User: Which surface of the endoribonuclease VapD does this nanobody cover?

Target: MHAIAFDMDTDTLKKTYGAESYNNAYADIRKVLAKHGFEWQQGSVYFGEPKTVDSVKCVLAAMDLARTYPWFSLAVRDIRMLRIEERSDLMAAVKDAVR

Starting nanobody: EVQLVESGGGVVQPGGSLRLSCAASGFIFRLAILYWYRQAAGIERELIASILNGYKPGYVDSVKGRFTISRDNSENTMYLQMNSLRAEDTGLYYCAKATVSDDGNTITISRRNAVWGQGTLVTVSS

The two are predicted to dock like this:
């Protein structure tokens, strides 16, 4: 499974997107990432659909953000593509241990 | 070794123009994300423009319409054309390059840890 995580410079968003409306930039980002098979998790972290999203699709999604929104490449401080080899549901394990 | 060297700064009157250059070496120029920053006295460096090959340049509102970022991949040089200069444009102008790292599991593209030039001084005075 793959994830995209990014850190936005809020001051730069205000100077490029708009001082009062800059929170709408996150909705715009979400729409583009959803088109590429990414689902919002928390903050600026998105998980790619395991069957369809690989490392190439992560790069294409980041490039589509930069192409679609000139403010994105200015405002992002860091963007990370993460490979997640194992994911565990801790709650299920806790329930089994109580039995 | 990554090197960035700015030039073209000088003294101009309000309404004047300057063209800054950033000569680059030590990396694949056409693949890099490049920026211009500026720093007025007593203020932190301010990001003003970005360029990535094949994409529309980005500008902060304070320079949009007056400044144009461009590059020449054959000369490994980035430019900033500054028109309609104002007193508030006075400052030290830096070019910068985003860093890219890959530890096998995570690819990070970072503006926060950019590589910087030494800067070129622009003075706009009446």
């Amino acid at each position: 499974m793959h994830a995209i995580a990014f850190d936005m410079d809020t001051d730069t968003l205000k100077k490029t997107y708009g001082a009062e409306s800059y929170n709408n930039a996150y909705a715009d980002i979400r729409k583009v990432l959803a088109k590429h098979g990414f689902e919002w998790q928390q903050g600026s972290v998105y998980f790619g659909e395991p069957k369809t999203v690989d490392s190439v699709k992560c790069v294409l999604a980041a490039m589509d953000l930069a192409r679609t929104y000139p403010w994105f490449s200015l405002a992002v401080r860091d963007i990370r593509m993460l490979r997640i080899e194992e994911r565990s549901d801790l709650m299920a394990a806790v329930k089994d241990a109580v039995r | 070794e990554v090197q960035l060297v700015e030039s073209g700064g000088g003294v101009v009157q309000p309404g004047g123009s300057l063209r800054l250059s950033c000569a680059a070496s030590g990396f694949i120029f056409r693949l890099a994300i490049l920026y211009w920053y500026r720093q007025a006295a007593g203020i932190e460096r301010e990001l003003i423009a970005s360029i990535l090959n094949g994409y529309k340049p980005g500008y902060v509102d304070s320079v949009k319409g007056r400044f144009t970022i461009s590059r020449d991949n054959s000369e490994n040089t980035m430019y900033l054309q500054m028109n309609s200069l104002r007193a508030e444009d006075t400052g030290l102008y830096y070019c910068a390059k985003a860093t890219v790292s890959d530890d096998g599991n995570t690819i990070t593209i970072s503006r926060r840890n950019a590589v910087w030039g030494q800067g070129t001084l622009v003075t706009v005075s009446s």

Advisor: It covers a strand and the neighboring helices. Numbering each chain sequentially, the binder's CDR3 pairs backbone to backbone with target residues R77 to R83 and forms salt bridges with target D7, D9 and D78. CDR2 rests on the target's largely helical stretch from M63 to L74, while the framework meets target K15 and L74. Every structure and binding effect described here is computed, not measured.

User: The starting design is our template, the running best that each round builds on. What does G104→P + R112→T do?

Advisor: The pair is computed to be unfavorable. In CDR3, G104 only grazes target R83, but R112 forms salt bridges with target D7 and D78, despite lying near the target's positive R77. The variant has no reliable pose, though losing those bridges is a plausible cost.

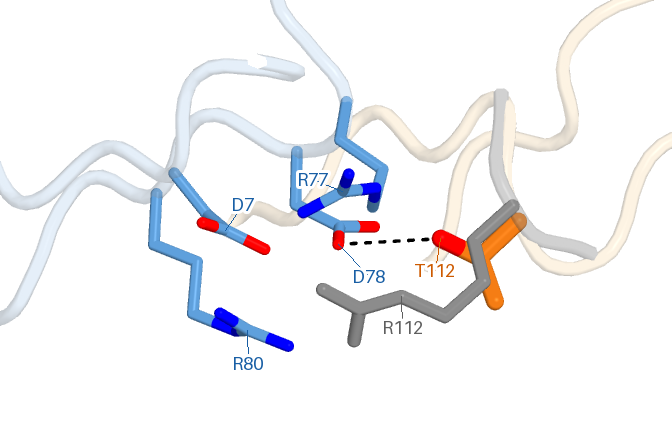
R112→T is shown near target D7, R77, D78 and R80, with the old side chain gray, the new one orange and target residues blue. Throughout, dashed lines are the polar contacts of just the one model drawn; some don't hold up in repeat predictions, and the text doesn't count them.

User: What about Y35→F + G58→L?

Advisor: That is a far poorer predicted binder. Y35 in CDR1 brushes target S73, and G58 in CDR2 brushes target P70 and L74. The new contacts are uncertain: leucine may crowd a spot suited to glycine, or the tyrosine hydroxyl may matter.

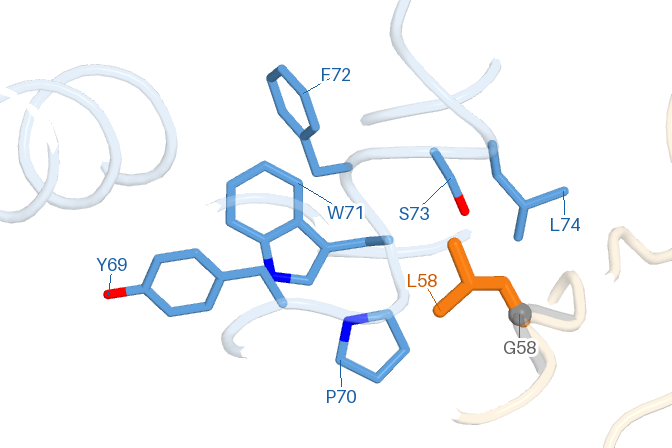
G58→L is overlaid on the template's pose beside target Y69 through L74.

User: And Y55→A + I107→E?

Advisor: This gives a poorer predicted binder, with no dependable placement. Y55 in CDR2 lies against target M63, A66 and R67, and I107 in CDR3 against target M81. One mutation shrinks a side chain and the other puts a charge beside methionine, so either could be responsible.

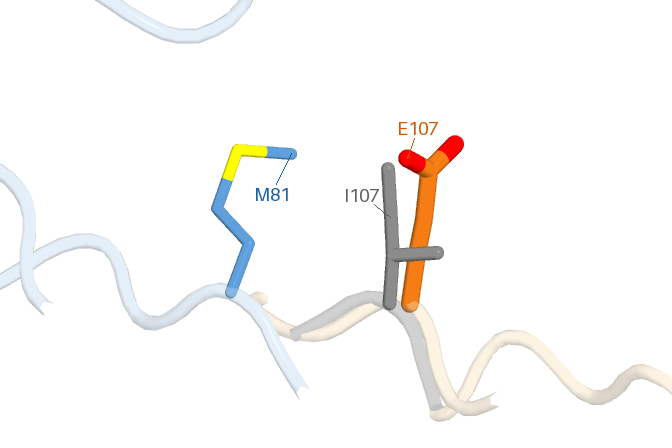
I107→E is shown beside target M81.

User: How does Y35→N + R111→T fare?

Advisor: It is computed to be strongly unfavorable. The side chain of R111, in CDR3, forms a salt bridge with target D9 and hydrogen bonds to the backbone of target L74 and V76. The variant's pose is unresolved, but short, neutral threonine probably cannot replace that network. Losing the Y35 ring may also contribute.

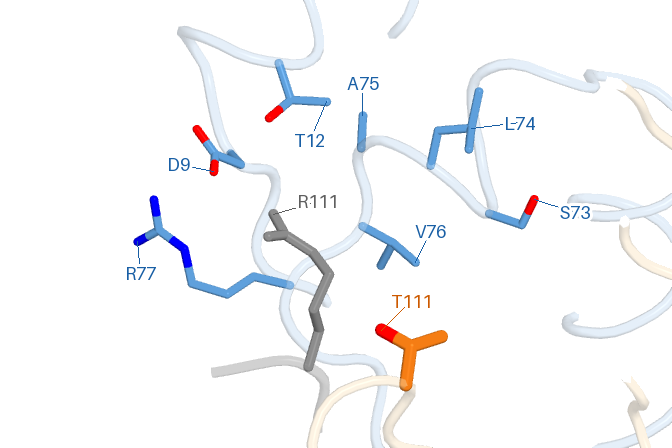
R111→T is shown with target D9, L74, V76 and R77.

User: What happens with R111→S + R112→Y?

Advisor: The result is a much poorer predicted binder that cannot be placed reliably. These arginines supply the salt bridges to target D7, D9 and D78, and neutral replacements presumably leave that acidic patch without a partner.

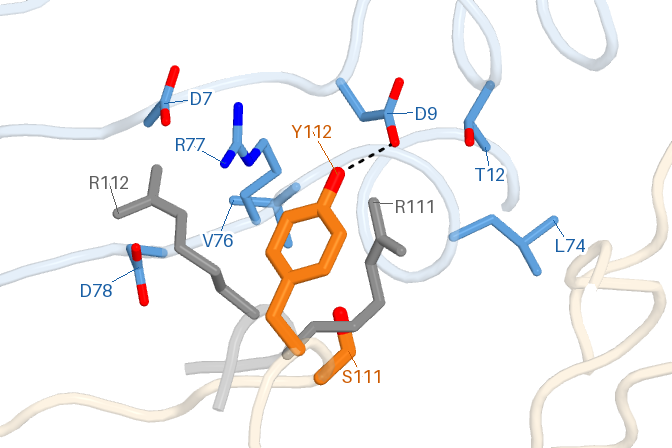
R111→S + R112→Y is shown near target D7, D9, R77 and D78.

User: And I109→L + R111→Y?

Advisor: This round is computed to be very unfavorable. I109 in CDR3 rests against target I79 and pairs with its backbone. With no trustworthy new pose, the cause is inferred: leucine is a mild substitution, whereas tyrosine removes the charge facing target D9.

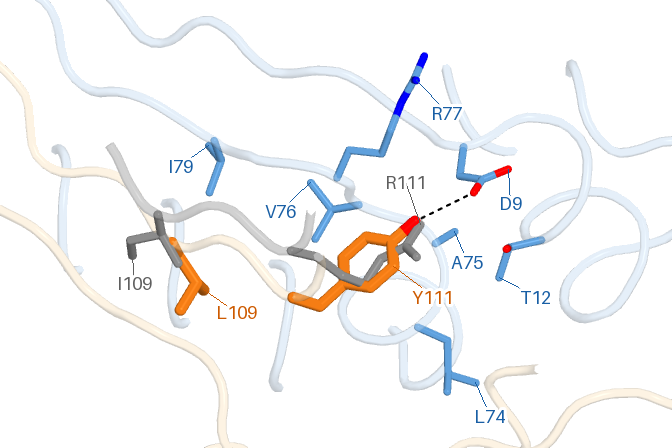
I109→L + R111→Y is shown with target D9, V76, R77 and I79.

User: What of T108→R + R111→E?

Advisor: It makes a far poorer predicted binder, of uncertain pose. T108 in CDR3 leans on target R80, so both mutations could bring like charges together: arginine beside target R80, and glutamate beside target D9.

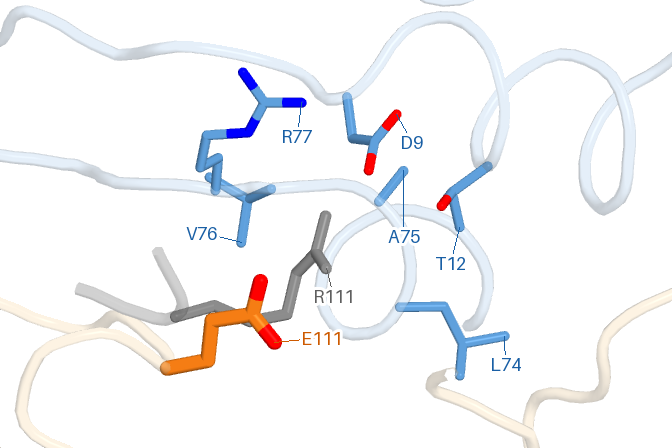
R111→E is shown near target D9, T12 and R77.

User: How about N105→G + T106→I?

Advisor: These mutations are computed to be unfavorable. In CDR3, N105 pairs with the backbone of target R83, and T106 touches target R80. The new contacts are unknown. Glycine may loosen the paired strand, or isoleucine may suit its charged neighbor less well.

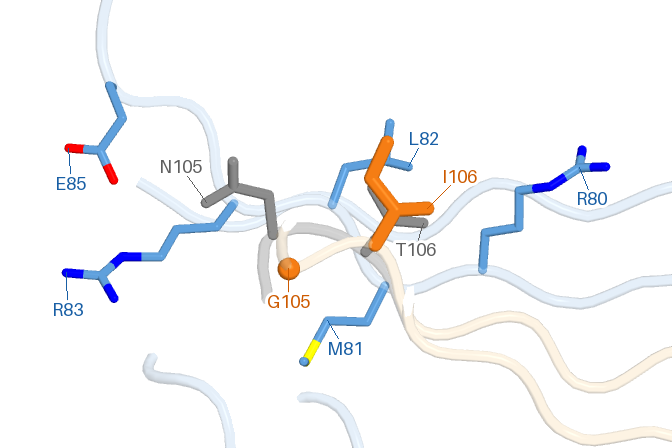
N105→G + T106→I is shown along target R80 through R83.

User: What does K56→P + I107→M do?

Advisor: It yields a better predicted binder and becomes the template. In CDR2, P56 sits against target P70 as lysine did, while M107 keeps both the backbone hydrogen bond and the packing with target M81. These unchanged contacts do not explain the gain. Proline might stiffen the loop, or flexible methionine might fit more comfortably.

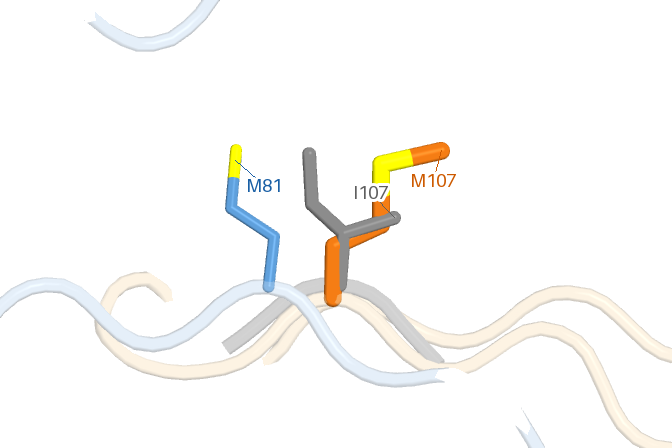
I107→M is shown next to target M81.

User: On that template, what about T108→R + R111→K?

Advisor: The combination is computed to be highly unfavorable. Here R111 reaches target T12 as well as D9, L74, V76 and R77. No clear pose emerges for the variant. Lysine keeps the charge but lacks arginine's branched array of hydrogen bond donors, which may matter, though R108 could also repel target R80.

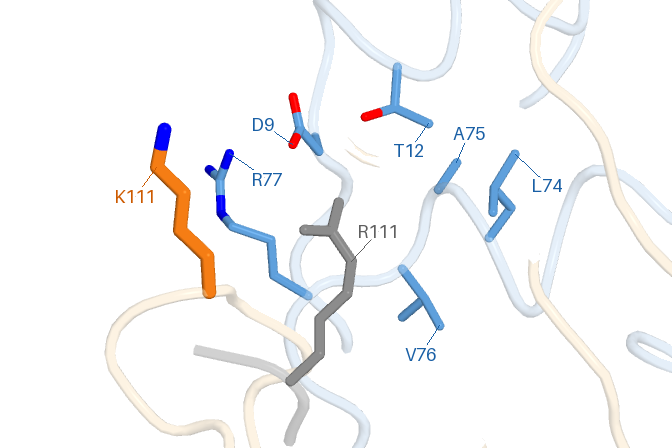
R111→K is overlaid on the template's pose near target D9, T12, L74 and V76.

User: And Y59→L + T106→A?

Advisor: Predicted binding is about the same, so the template stays. In CDR2, position 59 skims target T16 and L74 with either side chain. A106 gives up the contact with target R80 and only grazes M81 and L82, suggesting that threonine's packing is dispensable.

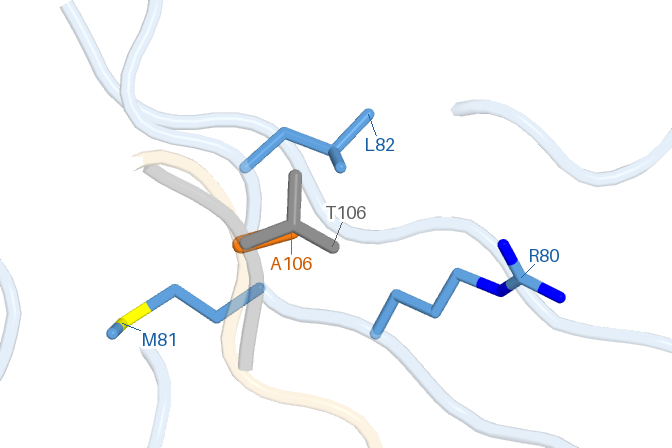
T106→A is shown with target R80, M81 and L82.

User: How does I33→V + Y55→M turn out?

Advisor: It is computed to be strongly favorable, and both mutations join the template. Position 33 in CDR1 has no lasting target contact before or after. M55 covers target M63, A66 and R67 as tyrosine did, and binder P56 now also reaches R67. A flexible chain replacing the rigid ring may let CDR2 settle against the helix, though V33 could help indirectly.

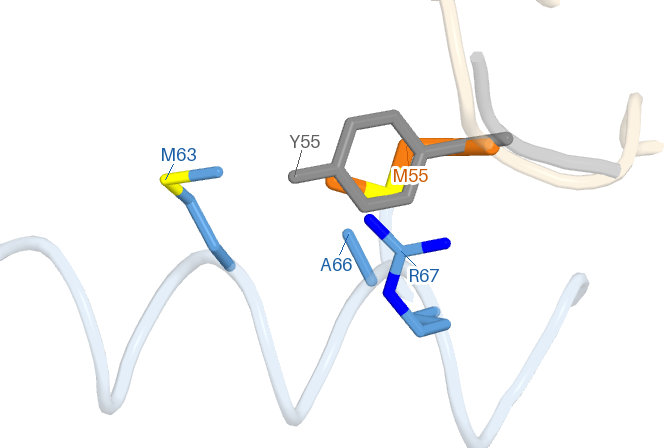
Y55→M is shown against target M63, A66 and R67.

User: What about M55→Y + T106→I?

Advisor: That is a poorer predicted binder. Both positions keep their target partners, and S50 in CDR2 even regains a hydrogen bond to target S73, so the contacts do not explain it. The result fits a preference for methionine over tyrosine, but I106 could share the blame.

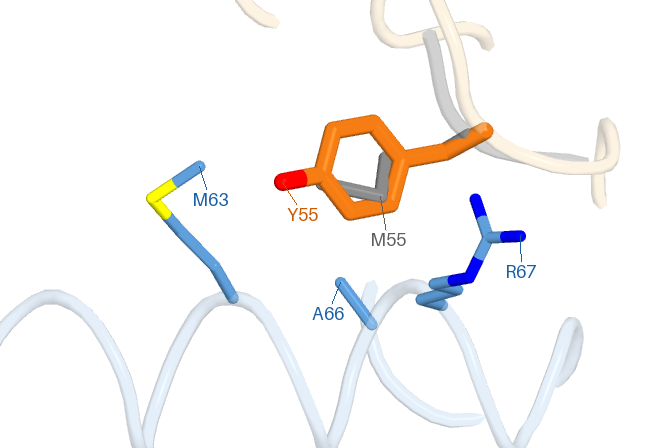
M55→Y is shown beside target M63, A66 and R67.

User: And Y59→R + M107→G?

Advisor: This pair is computed to be very unfavorable, and its pose is unsettled. Glycine removes the side chain lying on target M81 and may weaken the strand pairing. Arginine also adds a charge where Y59 lightly touches target T16 and L74.

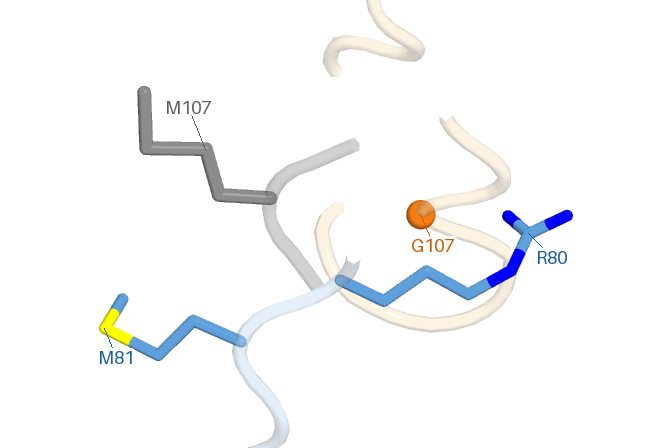
M107→G is overlaid on the template's pose by target R80 and M81.

User: What comes of M55→A + A98→P?

Advisor: It is computed to be roughly neutral, and the template is kept. A55 holds target R67 but loses M63 and A66, while position 98 in CDR3 makes no steady contact either way. Binder Y35 gains a hydrogen bond to the backbone of target S73 and nestles against S73 and L74, which may compensate.

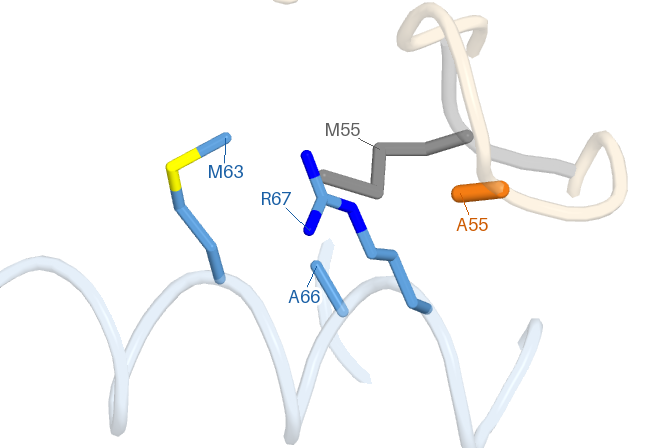
M55→A is shown with target M63, A66 and R67.

User: How about M55→E + T106→W?

Advisor: The variant is a much poorer predicted binder, with no credible placement. Glutamate may be ill suited to nonpolar target M63 and A66, despite the nearby R67, and tryptophan may be too bulky beside target R80.

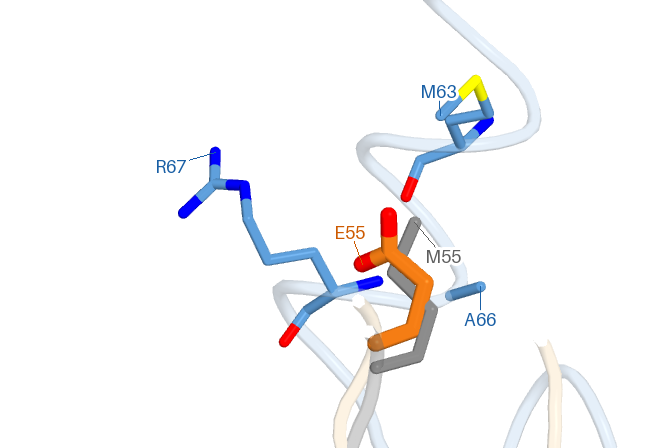
M55→E is shown near target M63, A66 and R67.

User: And Y35→R + S50→K?

Advisor: Together they are computed to be strongly unfavorable. Y35 brushes target S73, and S50 sits against target L74. The new geometry is uncertain, but two long, positive side chains probably fit badly against this uncharged patch.

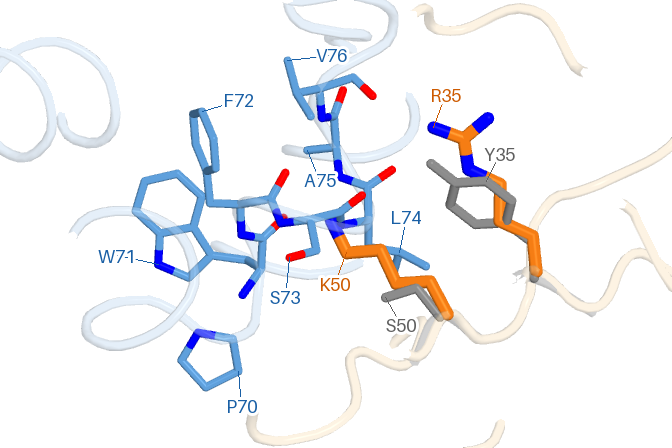
Y35→R + S50→K is overlaid on the template's pose along target P70 through V76.

User: Which design is best overall?

Advisor: The one carrying I33→V + Y55→M + K56→P + I107→M. It is a far better predicted binder than the start, and its interface is modelled with moderate confidence.

Its sequence: EVQLVESGGGVVQPGGSLRLSCAASGFIFRLAVLYWYRQAAGIERELIASILNGMPPGYVDSVKGRFTISRDNSENTMYLQMNSLRAEDTGLYYCAKATVSDDGNTMTISRRNAVWGQGTLVTVSS

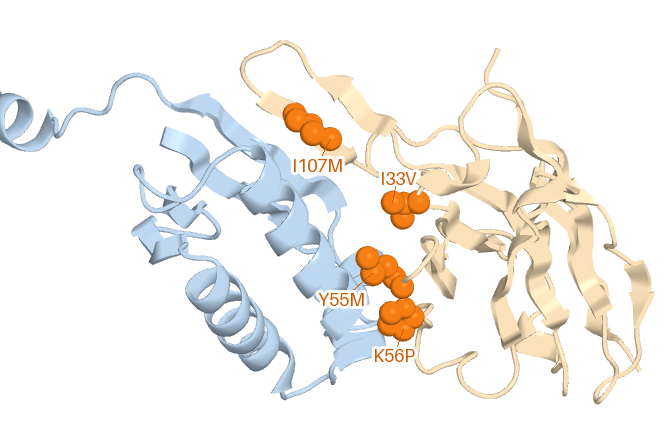
The whole complex is shown with the target pale blue, the binder pale orange and side chains that differ from the start as orange spheres.

User: So what does this target want from a binder?

Advisor: The predictions favor a CDR3 that pairs with the target's strand from R77 to R83 and presents arginines at binder positions 111 and 112 to target D7, D9 and D78. Every variant lacking R111 is a far poorer predicted binder, even with lysine there. Mutations always come in pairs, however, so each single-position preference is an inference.

Along that strand, the predictions favor a nonpolar side chain such as methionine at binder 107 against target M81, and a small one, threonine or alanine, at 106. On the helical surface, they favor methionine at binder 55 next to proline at 56, with alanine at 55 apparently tolerated.

They argue against glycine at binder 105 or 107, glutamate at 55 or 107, arginine at 108 facing target R80, extra bulk at 58, and long, positive side chains at 35 and 50, where the binder approaches target S73 and L74.